Designing a minibinder against CutA

How can a small helical protein grip a surface that mixes acidic side chains, exposed backbone, prolines and aromatic rings? Polar groups need new partners when they give up water, while rings need a close fit. This site on the divalent-cation tolerance protein CutA, from Alteromonadales, poses both problems.

Target sequence: MTIKLVLCTTPDEKTAQLIASTLVEDKLAACVNIIKGIESVYEWQGKIETDTECQLLIKTNTQHVLQAFDKVSELHPYDVPEWLELNAEASSAYGHWLQNTLQR

Starting binder sequence: GLSPAEQAEYYRRRGEVLAGQMAAYYQRIARESSSREEFLRRVRAMAEKVFRRGRIVPLMQTAHRQAVEAIAADILRQ

Predicted starting complex, target first:
Amino acid sequence: MTIKLVLCTTPDEKTAQLIASTLVEDKLAACVNIIKGIESVYEWQGKIETDTECQLLIKTNTQHVLQAFDKVSELHPYDVPEWLELNAEASSAYGHWLQNTLQR
Amino acid sequence: GLSPAEQAEYYRRRGEVLAGQMAAYYQRIARESSSREEFLRRVRAMAEKVFRRGRIVPLMQTAHRQAVEAIAADILRQ
């Protein structure tokens, strides 16, 4: 069963927890993993920057992913937050659990 | 659509909203910091991270920074 796995980063654990709990509570994601202590390396104004962030792994589906993005945009402190949608093949049991969870 | 005045107000409000979304984190920094100086340093460092990582556009940066300083000042008065 094909599901949506979304990668989204946050500046801190509190933001990660708020977004994750809101998405699950509103049934926009079946589960969200929070990976703490990631390092993000990128260029800013000609310099290489390194920041500590949290990585969200958001498990949802095609029917809910757009509304999940809208909700995250309301909560996220970034003007342009990371939002990378991947198609993933779930096992039959997991996919059915996810679909049933997001329906009710 | 938007007039220049309406665009300026939109960007000001957007900068304030984005700063406010970090308010709980700044409260936590206050509880963890051993001095006023450490608190302000850590708040400002996080705000600059949010500027860079969040891609806060130049038109919003002044309002965002002002809002962060106001939040920090309010926390220090508590």

All structures and outcomes here are computed, and none has been confirmed by experiment. Each trial is compared with the working design, the best so far, beginning with the starting binder.

Trial 1. What does M46D/R53N do in the binder's second helix?

Result: Predicted affinity falls sharply. Binder M46 only grazes target P11, but binder R53 lies against target Y42 and Y78 and forms a salt bridge with E53. The variant cannot be placed reliably, and this trial cannot separate the two mutations.

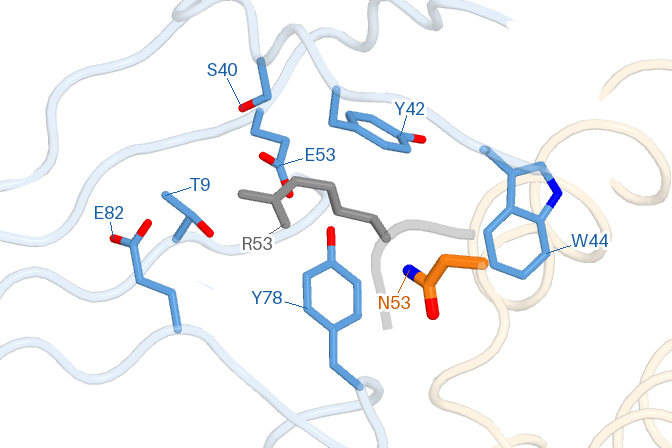
R53N overlaid on the earlier pose near target Y42, E53 and Y78, with the old side chain gray, the new one orange and target residues blue. Each close-up shows one of several predicted models, with close polar atoms joined by dashes; the text counts only contacts that most of the models share.

Trial 2. How does Y25I, in the first helix, fare?

Result: Predicted affinity decreases. The tyrosine rests against target D12, which the shorter, branched isoleucine may not reach. The variant has no dependable pose to confirm this.

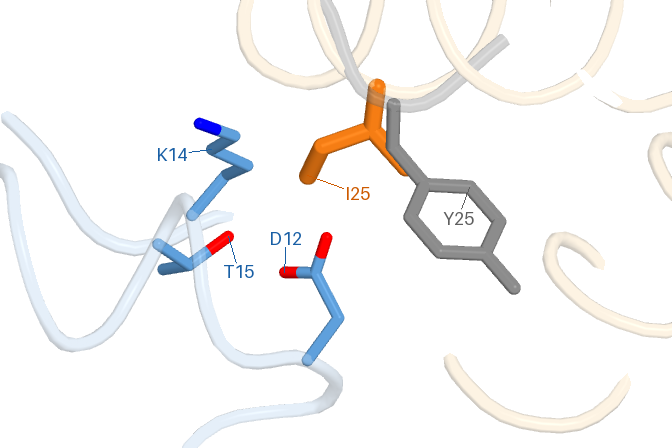
Y25I beside target D12, K14 and T15.

Trial 3. What happens with R53N alone?

Result: The calculation strongly disfavors it. No convincing complex emerges, so this mutation is damaging even without M46D. Short, neutral asparagine probably replaces neither the arginine's pairing with target E53 nor its reach along the target's tyrosines.

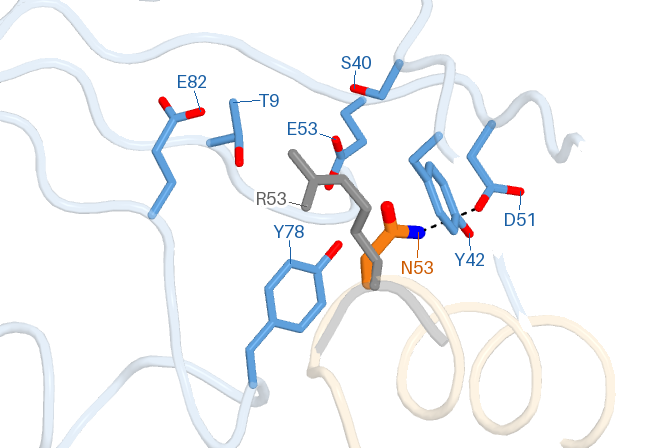
R53N among target Y42, E53 and Y78.

Trial 4. What follows from R52E/M60V, in the second and third helices?

Result: Predicted affinity falls steeply. Binder R52 hydrogen-bonds to target Y42, lies against W44 and E49, and pairs with D51, while binder M60 touches target D79. Glutamate may be repelled by the acidic neighbors, but the new pose is uncertain and valine could also contribute.

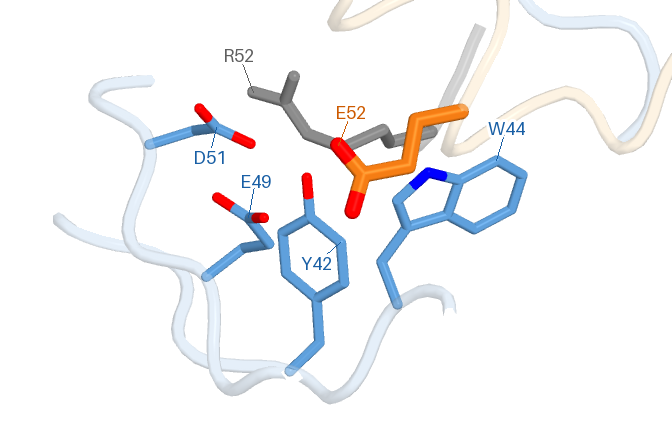
R52E overlaid on the earlier pose, with target Y42, W44, E49 and D51.

Trial 5. Does Q21N, shortening a first-helix side chain by one carbon, matter?

Result: Predicted affinity rises sharply. Glutamine hydrogen-bonds to the backbone of target E74, whereas asparagine bonds to the backbone of E74, L75 and H76 and still lies against P77. The shorter side chain seems to position its amide better at the end of this target helix. Elsewhere, binder M46 settles against target P11, and binder R31 approaches the similarly charged target K14. Q21N joins the working design.

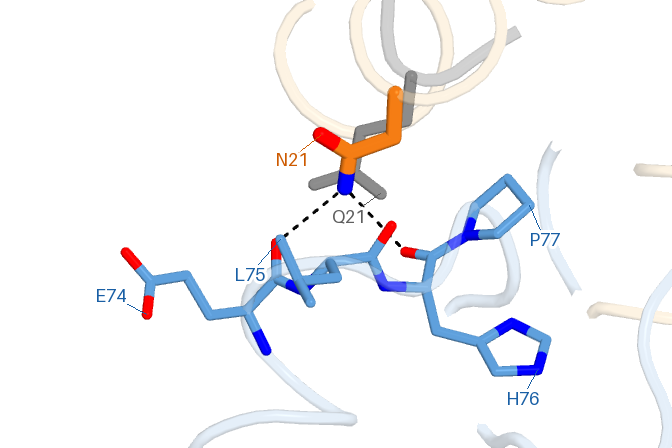
Q21N beside target E74, L75, H76 and P77.

Trial 6. What does I56K do in the loop after the second helix?

Result: It is strongly disfavored by the calculation. Isoleucine only brushes target P77 and D79, while lysine meets target W44. Binder R53 gains backbone hydrogen bonds, but binder N21 loses its bond to target L75, suggesting an unhelpful shift across the interface.

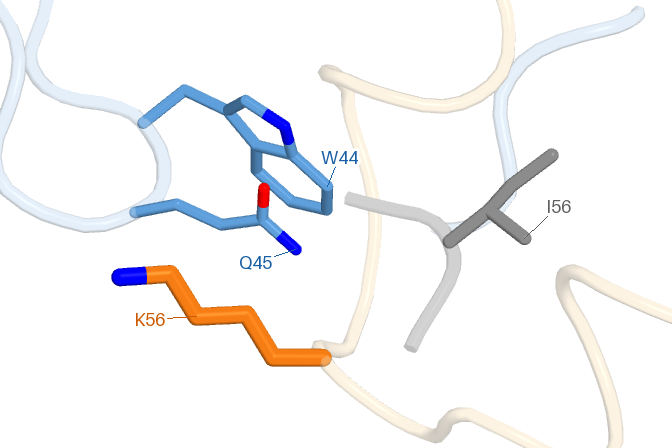
I56K near target W44 and Q45, with the old binder overlaid on the new pose.

Trial 7. How does the nonpolar substitution R53I fare?

Result: Predicted affinity decreases greatly. Isoleucine still touches target Y42, E53 and Y78, but cannot form the salt bridge to E53. Packing alone appears insufficient here.

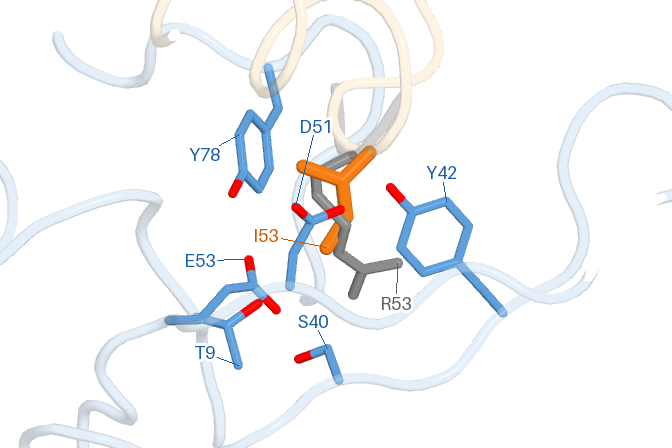
R53I among target Y42, E53 and Y78.

Trial 8. What is the effect of F51I in the second helix?

Result: Predicted affinity increases. Phenylalanine hardly meets target W44, whereas isoleucine sits against it, perhaps because the compact, branched shape fits the ring better. Although binder R14 loses a hydrogen bond to the backbone of target D79, F51I is carried forward.

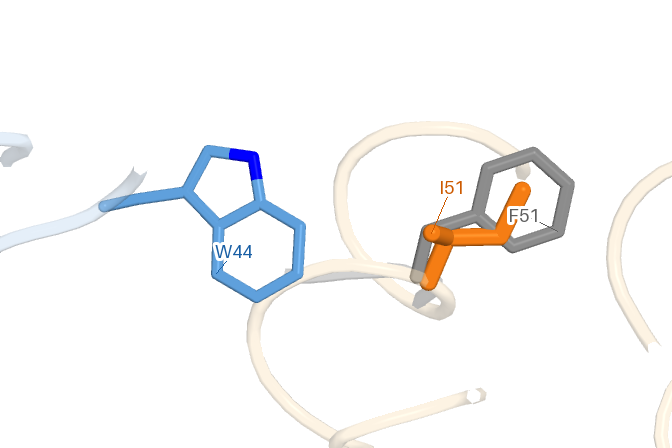
F51I beside target W44.

Trial 9. What happens when R52G/I56R alters the second helix and the following loop?

Result: Predicted affinity falls sharply, and the binder's placement becomes uncertain. Glycine has no side chain to replace the arginine's bonds to target Y42 and D51, and it may loosen the helix. The new charge at the lightly contacting binder position 56 could also be costly.

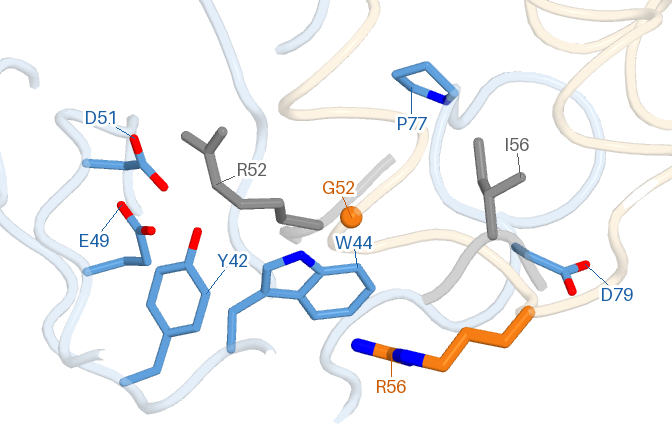
R52G/I56R overlaid on the earlier pose, near target Y42, W44, D51 and D79.

Trial 10. What does M22Y/R31Y do in the first helix?

Result: The calculation strongly disfavors the pair. Binder Y22 keeps the methionine's contacts with target P11 and P77 and adds a hydrogen bond to D12. R31Y removes a positive charge near target K14. However, binder L18 leaves target P77 and Y78, and binder N21 loses its bond to target L75. Added bulk may displace the helix, though neither mutation is tested alone.

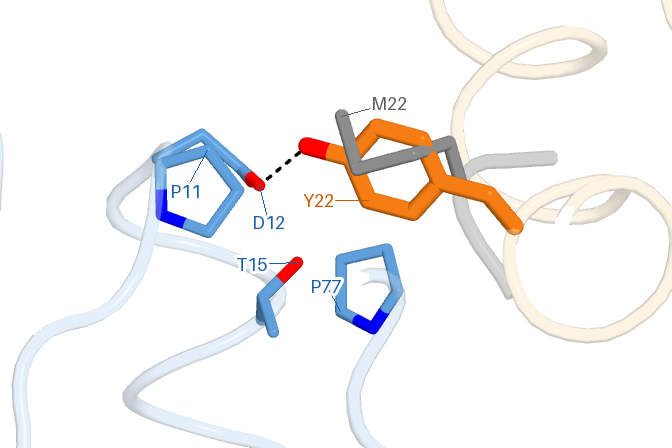
M22Y near target P11, D12, T15 and P77.

Trial 11. How does a large ring, introduced by N21W, fare?

Result: Predicted affinity decreases. Tryptophan lies against target P11 and P77 and hydrogen-bonds to T15, but gives up the asparagine's bonds to the target backbone. Its new contacts, and new hydrogen bonds from binder R14, apparently do not compensate.

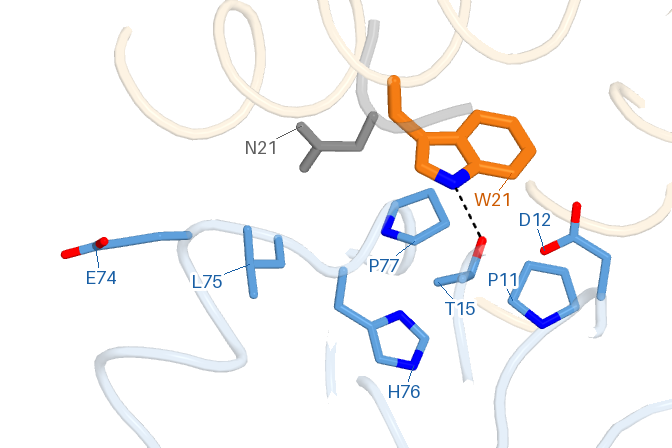
N21W among target P11, T15, L75 and P77.

Trial 12. What does one more carbon, through V50L, do in the second helix?

Result: There is a large fall in predicted affinity. Both side chains touch target P11, P77 and Y78, so the contacts do not explain it. Leucine may crowd a space that valine already fills.

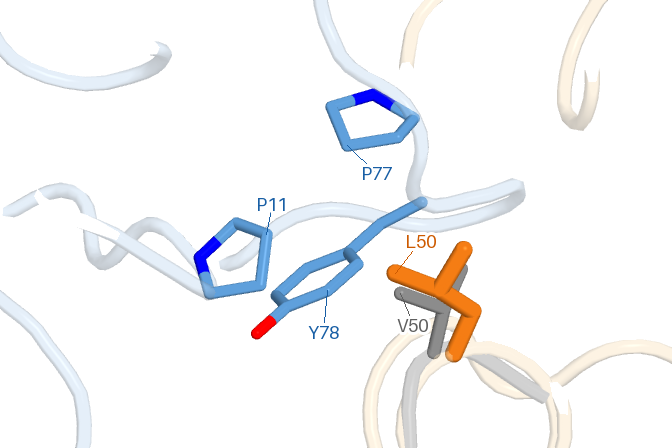
V50L among target P11, P77 and Y78.

Trial 13. What follows from M22Y/R53Y, in the first and second helices?

Result: Predicted affinity decreases steeply, and no reliable pose is found. Tyrosine lacks the charge that pairs binder R53 with target E53, a plausible cause. Enlarging binder M22, which lies against target P11 and P77, may add to the loss.

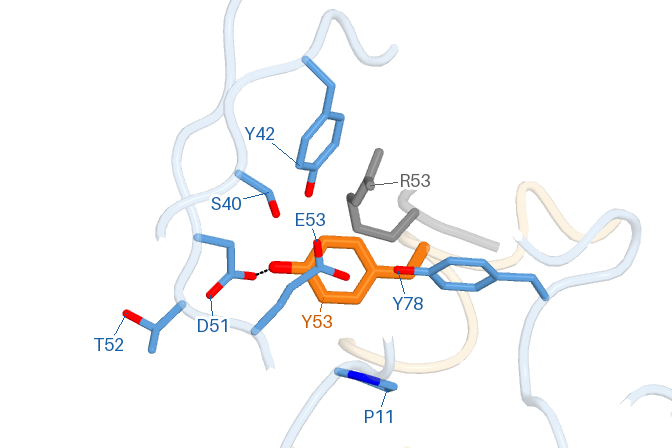
R53Y near target Y42, D51, E53 and Y78.

Trial 14. How does another small polar side chain, in N21T, compare?

Result: It is disfavored by the calculation. Threonine keeps contact with target P77 but makes none of the asparagine's bonds to the backbone of E74, L75 and H76. Its hydroxyl probably lacks the amide's reach and geometry.

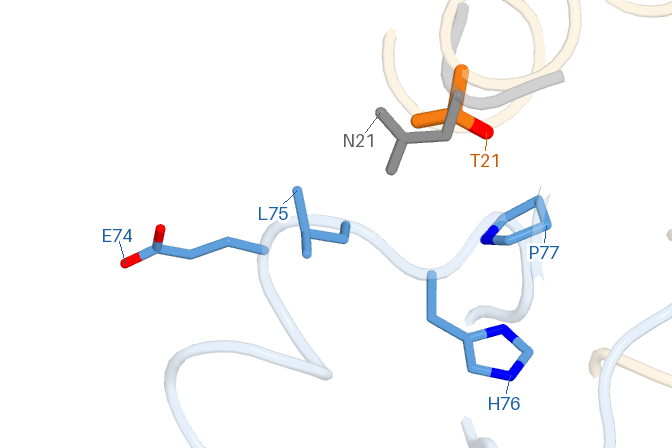
N21T beside target E74, L75, H76 and P77.

Trial 15. What does Y25H/R53S do across the first two helices?

Result: Predicted affinity falls greatly. Histidine adds a hydrogen bond to target D12, and serine bonds to target Y42 and D51, but the salt bridge to target E53 disappears. That loss fits the other substitutions of binder R53, although the histidine's share is unknown.

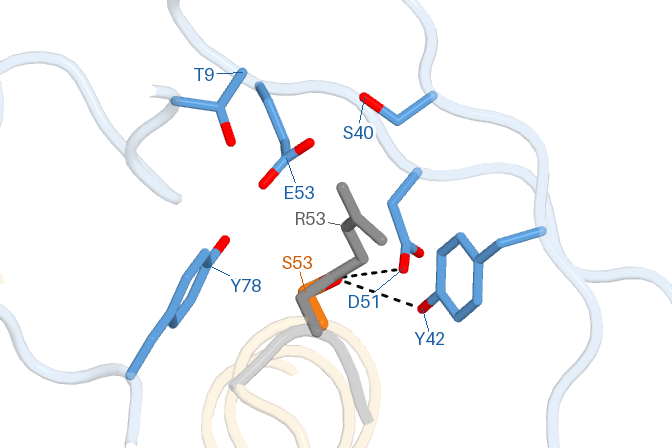
R53S among target Y42, D51, E53 and Y78.

Trial 16. What happens with R28D/M60L, in the first and third helices?

Result: Predicted affinity rises. Binder R28 pairs with target E13 but lies against the positive K14, whereas aspartate forms a salt bridge with that lysine. Binder A24 now touches it too, and leucine keeps the methionine's contact with target D79. Better charge matching may explain the gain, but neither mutation is isolated. Both enter the working design.

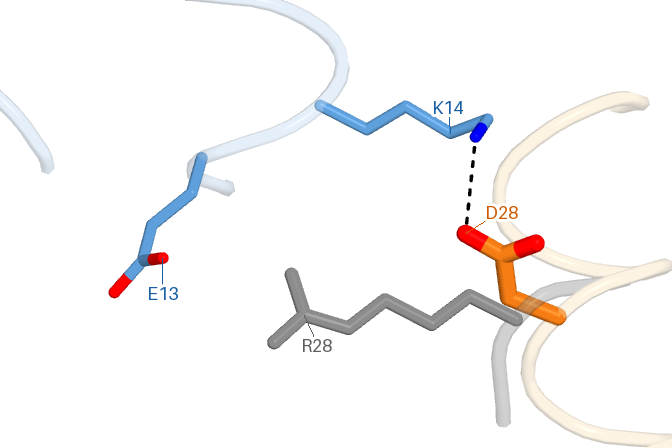
R28D beside target E13 and K14.

Trial 17. How does N21W fare in this updated working design?

Result: Predicted affinity again decreases. Tryptophan bonds to target T15 and touches P77, while the asparagine's bonds to the target backbone vanish. Binder L18 also leaves target D79, and binder M22 leaves target P11, suggesting that the ring disturbs its neighbors.

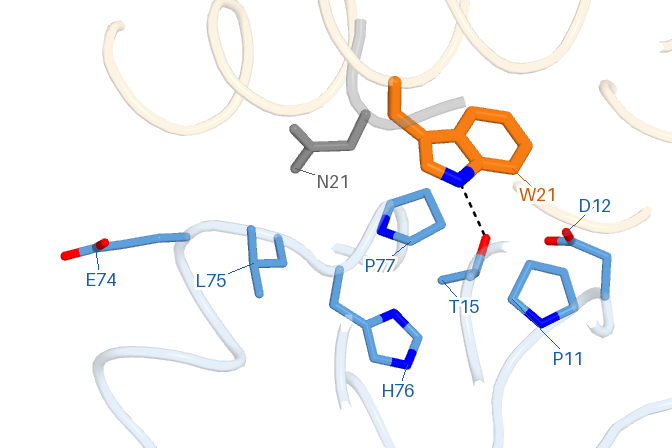
N21W near target P11, T15, H76 and P77.

The best design overall carries Q21N/R28D/F51I/M60L. Its interface is modelled with confidence, and its predicted affinity is far above that of the starting binder.

Final binder sequence: GLSPAEQAEYYRRRGEVLAGNMAAYYQDIARESSSREEFLRRVRAMAEKVIRRGRIVPLLQTAHRQAVEAIAADILRQ

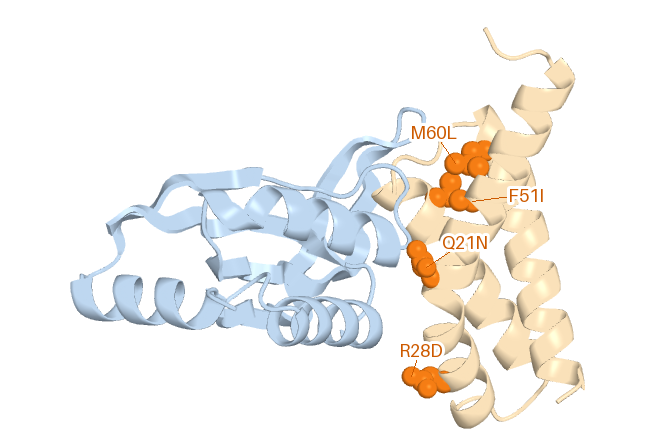
The final complex, with the target pale blue, the binder pale orange and side chains that differ from the start as orange spheres.

For this target, the predictions favor arginine at binder position 53, combining packing on target Y42 and Y78 with a salt bridge to E53. They also favor asparagine at binder position 21, bonding to the target backbone from E74 to H76. Binder R52, paired with target D51, and binder D28, paired with target K14, look useful, though the evidence comes from double mutations. Binder R14, K49 and G54 supply further bonds to the target backbone but remain untested.

For packing, the calculation prefers valine to leucine at binder position 50, isoleucine to phenylalanine at 51, and tyrosine to isoleucine at 25. It argues against neutral replacements for binder R53, lysine at 56, and glutamine, threonine or tryptophan at 21. Tyrosine at 22 is also suspect, although it appears only alongside other mutations.